The target is the protein component of ribonuclease P from Eubacteriales, with the sequence: MKFTTSLKKNHEFKRVYTRGKSVASSHVVLYCLKNGYNANRLGITVGSKVGNAVIRNRVRRRLKEIYRISEDMFSKGWDLVLVSRVRAGEADFKEIRSDFLQVAAKLGLVKQPGLKKEC

The starting design is an 83-residue minibinder: MKLSKKLAEKVLEKLLKNPDLQESSNPMKRTIYESVKSAYKKGGKKKGLEMIDYFAENHPQEMYGILMGLMLDDEEIEDFDFQ

The site spans a helix, neighbouring strands and a basic patch on the target. Along the helix, target Asn10, Phe13 and Lys14 meet binder Leu72 and Asp73, target Tyr17 meets binder Met68, and target Thr18 and Arg19 face the binder loop containing Leu21 and Ser25. Binder Gln61 and Tyr64 lie against the strands, while the binder's tail reaches target Lys49 and Arg85. All structures and binding outcomes here are computed, and none is measured.

The first design carries Asp81Asn, and its predicted association with the target is on par with the start. Both side chains rest against target Gly47 and Lys49 and hydrogen-bond to the backbone of Ser48 and Lys49, so the charge appears dispensable. An added bond to Ser48 comes with small losses elsewhere, and the start remains the running best.

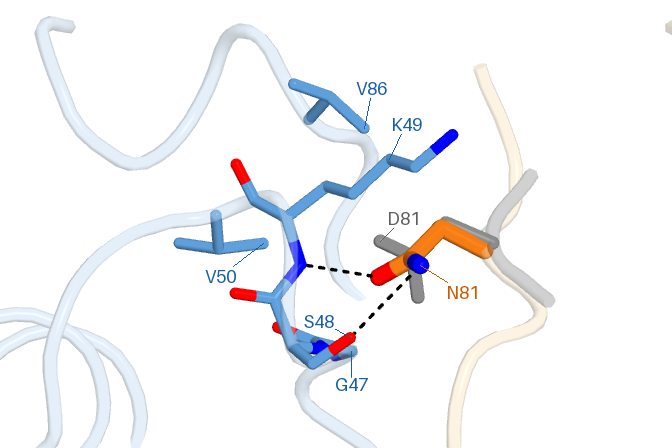
Binder Asp81Asn near target Gly47, Ser48 and Lys49, with the old side chain gray, the new one orange and target residues blue. Dashes in these pictures mark polar contacts in a single prediction; the text follows the consensus of the predictions, so the two can differ.

In silico, the Met68Ile variant's affinity declines. Met68, in binder helix 4, lies against target Tyr17, whereas the variant cannot be placed reliably. A shorter, β-branched side chain may fail to reach the ring as flexible methionine does.

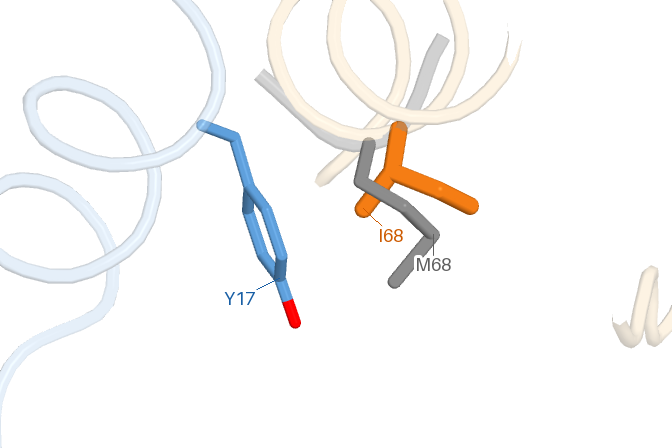
Binder Met68Ile beside target Tyr17.

Predicted affinity following Leu21Tyr and Tyr64Glu together is lower. Binder Leu21 originally touches target Thr18, and binder Tyr64 covers target Tyr31 and Val83; the variant has no dependable binding mode. A carboxylate probably suits that nonpolar strand surface poorly, but the effects of the edits cannot be separated.

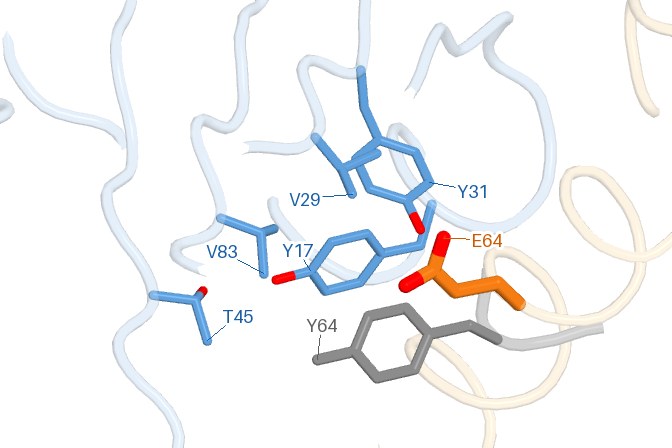
Binder Tyr64Glu with target Tyr17, Tyr31 and Val83.

The binder with Met68Arg is expected to bind less avidly than the running best, and its placement is uncertain. Arginine offers length but adds charge, so the two substitutions at this position suggest that target Tyr17 prefers a partner both flexible and nonpolar.

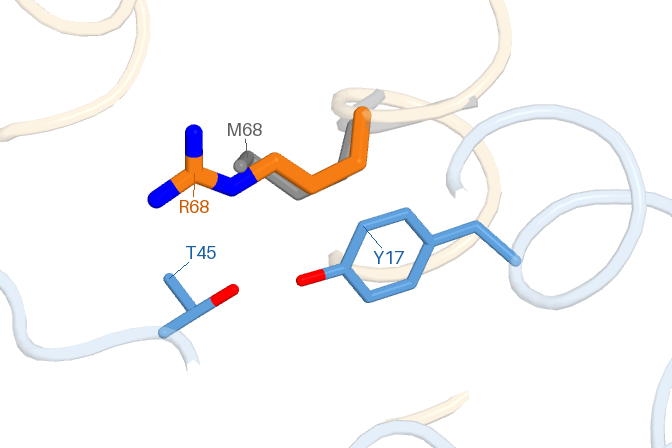
Binder Met68Arg with target Tyr17 and Thr45.

Lys29Glu combined with Leu72Asp is predicted to weaken binding, and no convincing complex emerges. Binder Lys29 donates hydrogen bonds to the backbone of target Tyr17 and Gly20, which a carboxylate cannot do. Binder Leu72 presents a nonpolar surface to target Asn10, Phe13 and Lys14, which aspartate would shrink. Either change could be responsible.

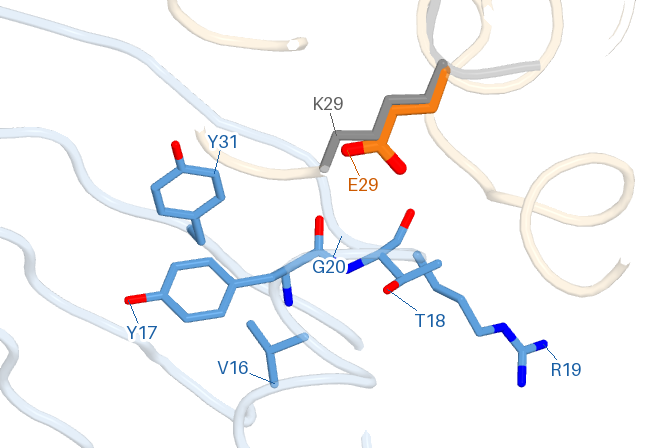
Binder Lys29Glu, laid onto the earlier design's pose, near target Tyr17, Thr18 and Gly20.

Gly69Glu is expected to lower affinity. This helix 4 glycine only grazes target Lys14, Tyr17 and Thr18, yet replacing it leaves the binder's position unresolved. The absence of a side chain may be what lets the helices approach closely.

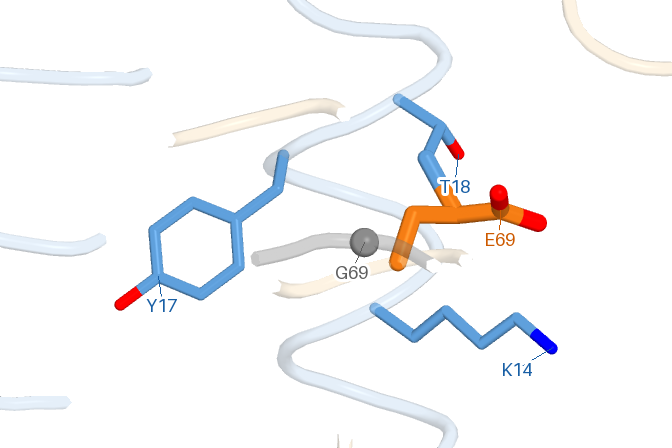
Binder Gly69Glu with target Lys14, Tyr17 and Thr18.

For the binder carrying Asn18Glu and Glu78Asn, modelled association is favored, and this design becomes the running best. Binder position 18 has no persistent target contact before or after, and position 78 merely brushes target Ser48. Elsewhere, binder Tyr64 gains contact with target Tyr17 and binder Phe82 a backbone hydrogen bond with target Val86, while binder Ser24 loses its bonds to the target backbone. The benefit may be indirect and cannot be assigned to either edit.

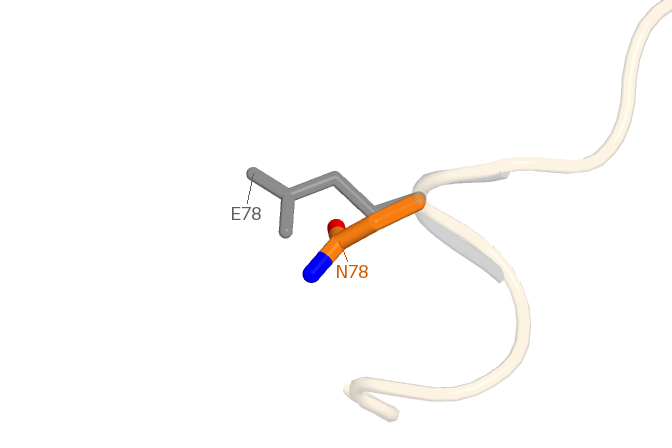
Binder Glu78Asn, with no target residue close enough to be drawn.

The Glu62Gln variant's computed affinity is on par with the running best, and the edit is not kept. Neither residue engages the target steadily from this helix 4 position, so its charge seems to matter little.

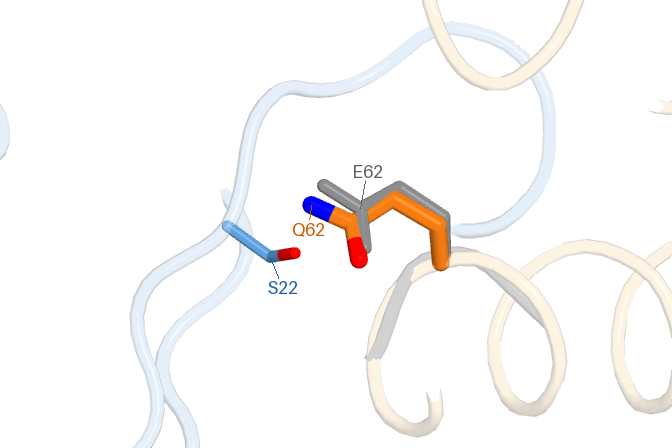
Binder Glu62Gln near target Ser22.

Predicted affinity following Asn26Asp is much higher. The loop asparagine only skims target Gly20 and Lys21, whereas aspartate settles against Lys21, and binder Ser24 recovers its bonds to the backbone of target Thr18 and Arg19. A negative charge of similar shape plausibly complements this basic stretch, although it forms no salt bridge in the model. The edit joins the running best.

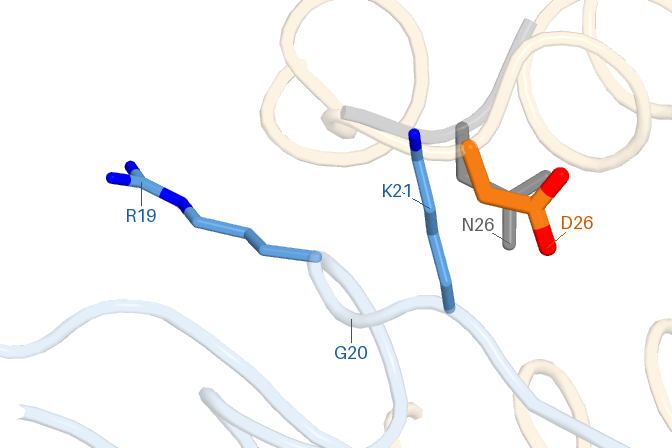
Binder Asn26Asp with target Arg19, Gly20 and Lys21.

The binder with Ser25Ala is expected to bind about as avidly as the running best, which stays unchanged. Alanine gives up the hydroxyl's bond to the backbone of target Arg19 but keeps the bond between the main chains, suggesting that the hydroxyl contributes little here.

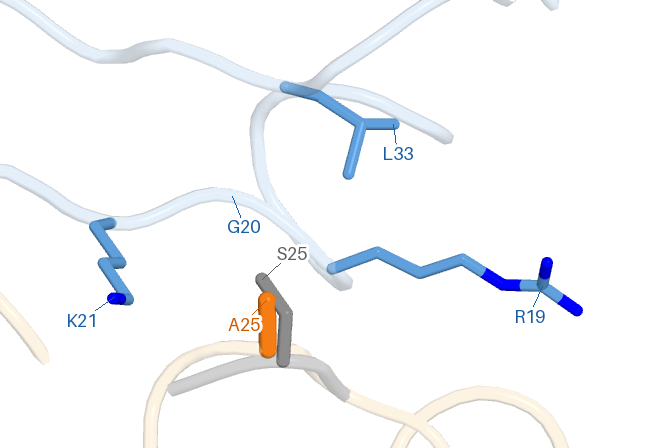
Binder Ser25Ala near target Arg19, Gly20 and Lys21.

Phe82Ser is predicted to weaken binding greatly. In the binder's tail, phenylalanine nestles against target Val29 and Arg85 and shares a backbone hydrogen bond with Val86. Serine keeps only glancing contact with Arg85 and Val86. The ring probably anchors the tail, holding its main chain in position to bond.

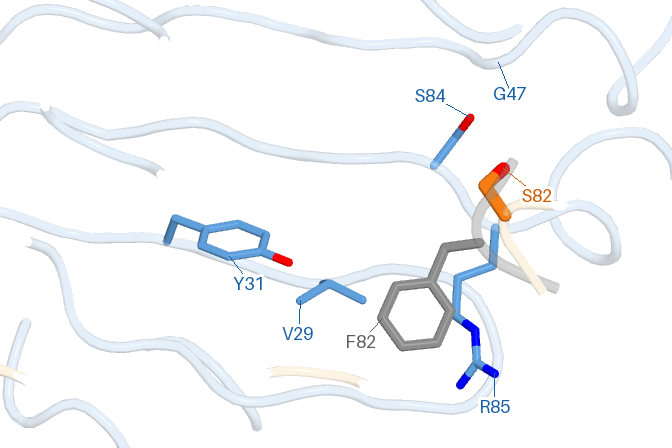
Binder Phe82Ser with target Val29, Tyr31 and Arg85.

Gln22Asp is expected to raise affinity and is carried forward. Glutamine has no stable partner on the target, but aspartate forms a salt bridge with target Arg19. The binder loop's contacts reorganize around that arginine: Ser24 trades its packing and its bonds to the target backbone for a bond to the arginine side chain, Ser25 leans against it, and Asp26 bonds to it through the main chains. Charge pairing likely helps to order this network.

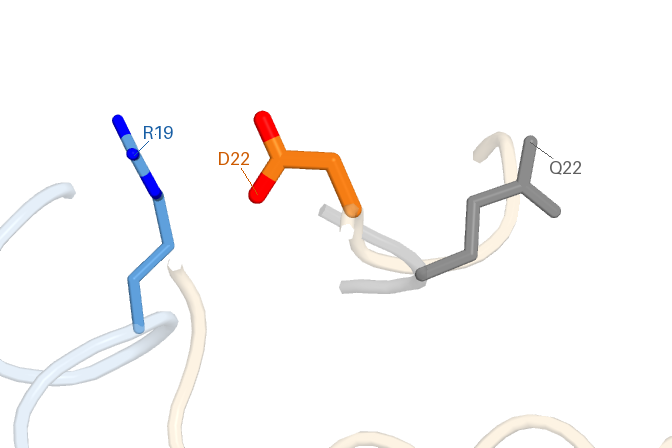
Binder Gln22Asp beside target Arg19, with the old binder laid onto the new pose.

In silico, the Asp22Pro variant's affinity declines relative to this new running best. Proline still touches target Arg19 but cannot pair with its charge, so packing alone appears to be an incomplete substitute for the salt bridge.

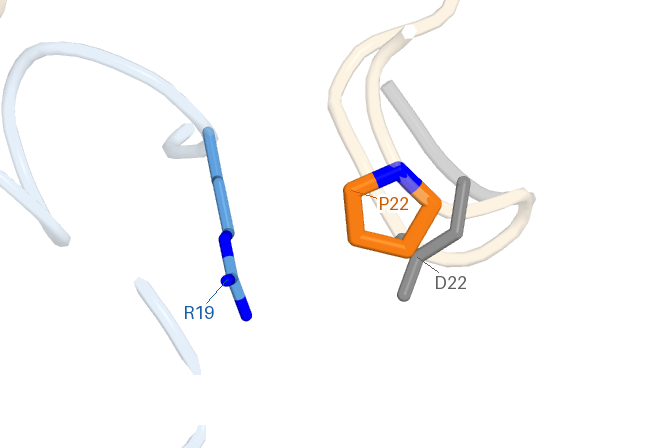
Binder Asp22Pro beside target Arg19.

Computed affinity following Asp22Ile is far lower. Isoleucine makes no lasting target contact, and the neighbouring binder residues revert to their earlier contacts around target Arg19. Losing both the salt bridge and the surrounding network may explain why it fares worse than proline, which preserves the network.

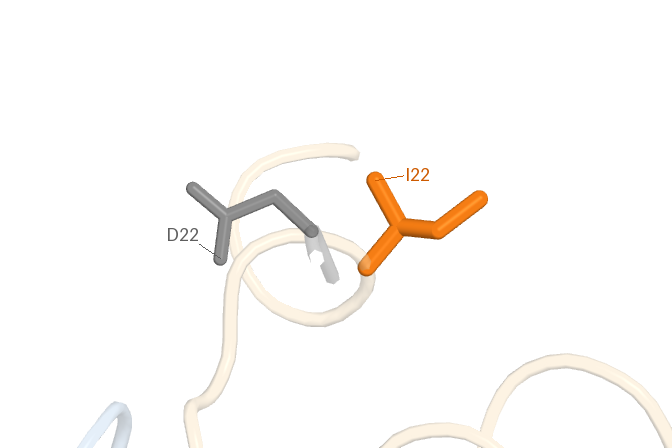
Binder Asp22Ile, with the old binder laid onto the new pose and no target residue near enough to be drawn.

The binder with Phe82Trp is predicted to bind much less avidly. Tryptophan retains contact with target Val29 but loses Arg85 and the backbone bond to Val86. Taken with serine, this points to a site that suits the size and shape of phenylalanine, where aromatic character alone is insufficient.

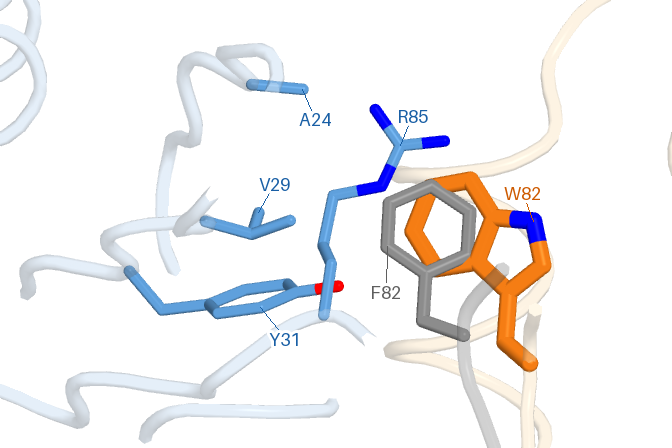
Binder Phe82Trp with target Ala24, Val29, Tyr31 and Arg85.

Glu62Trp is predicted to weaken binding sharply. Both residues make only marginal contact with target Ser22, and binder Gln61 even gains a bond to that serine's backbone, so the contacts do not explain the result. Since glutamine is tolerated in an earlier design, bulk or hydrophobicity is a likelier cause than lost charge.

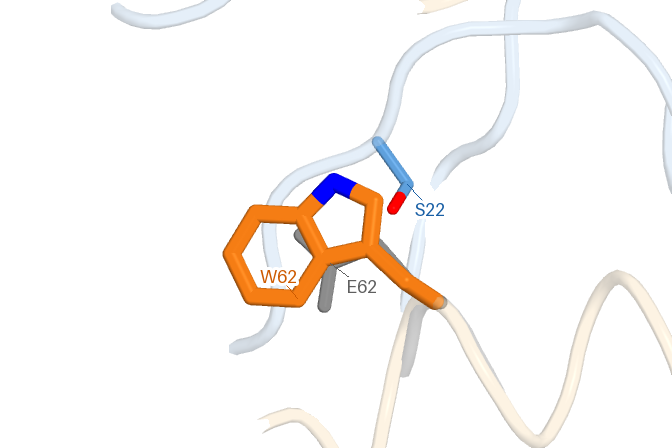
Binder Glu62Trp near target Ser22.

Gly65Met is expected to lower affinity severely. The glycine sits one helical turn from binder Gly69, lightly touching target Tyr17, Thr18 and Tyr31, and the variant yields no trustworthy arrangement of the chains. There is probably no room for a long side chain at this point on helix 4.

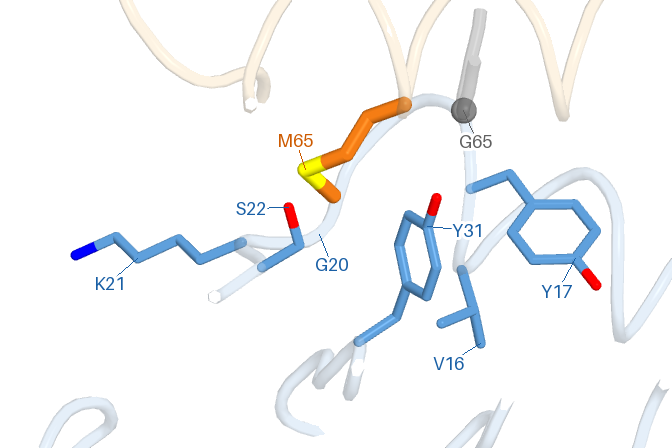
Binder Gly65Met with target Tyr17, Ser22 and Tyr31.

For the binder carrying Asp79Glu, predicted association is on par with the running best, and the edit is not retained. Aspartate skirts target Ser48 and Lys49, and glutamate only Lys49, consistent with a peripheral tail position that accepts either acid.

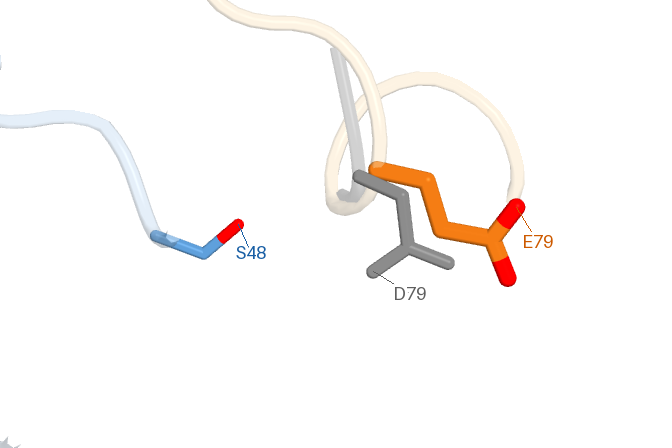
Binder Asp79Glu near target Ser48.

The Lys29Leu variant's modelled affinity declines steeply. From binder helix 2, leucine keeps contact with target Thr18 and adds Arg19, but cannot make lysine's hydrogen bonds to the backbone of target Tyr17 and Gly20. Binder Leu21 also loses its contact with Thr18, and binder Ser24 its bond to Arg19. The lysine's amino group may cap the end of the target helix and thereby steady the adjacent binder loop.

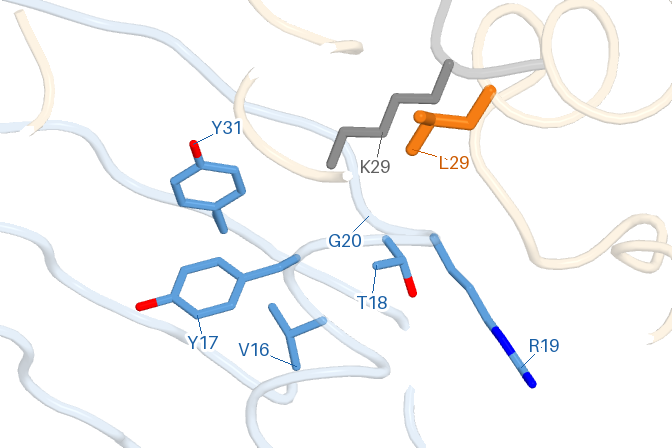
Binder Lys29Leu with target Tyr17, Thr18, Arg19 and Gly20.

The best design overall carries Asn18Glu, Gln22Asp, Asn26Asp and Glu78Asn. Its interface is modelled with confidence, and it is predicted to bind far better than the start. Its sequence is: MKLSKKLAEKVLEKLLKEPDLDESSDPMKRTIYESVKSAYKKGGKKKGLEMIDYFAENHPQEMYGILMGLMLDDEEINDFDFQ

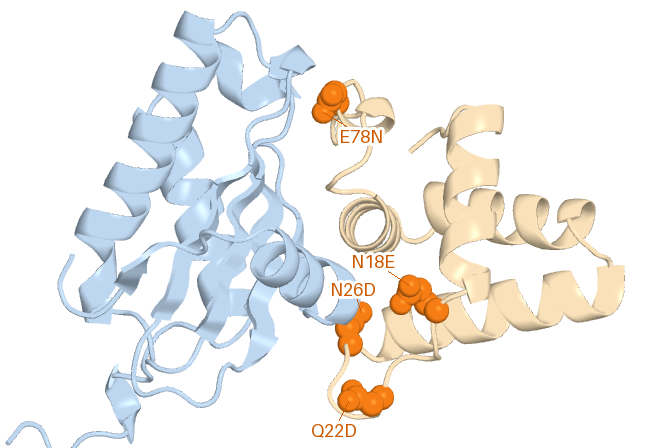
The whole final complex, with the target pale blue, the binder pale orange and side chains that differ from the start as orange spheres.

Against this target, the predictions favor a binder that meets target Arg19 and Lys21 with aspartates at positions 22 and 26, and offers Lys29 as a hydrogen-bond donor to the nearby target backbone. They also favor closely fitted nonpolar contacts: binder Met68 on target Tyr17, and binder Phe82 against target Val29 and Arg85. Binder Tyr64 and Leu72 appear worth keeping, although each is changed only alongside another edit. Conservative changes at binder positions 25, 62, 79 and 81 make little predicted difference. The models disfavor nonpolar residues at binder positions 22 and 29, branching or charge at 68, a much smaller or larger residue at 82, tryptophan at 62, and long side chains in place of Gly65 and Gly69.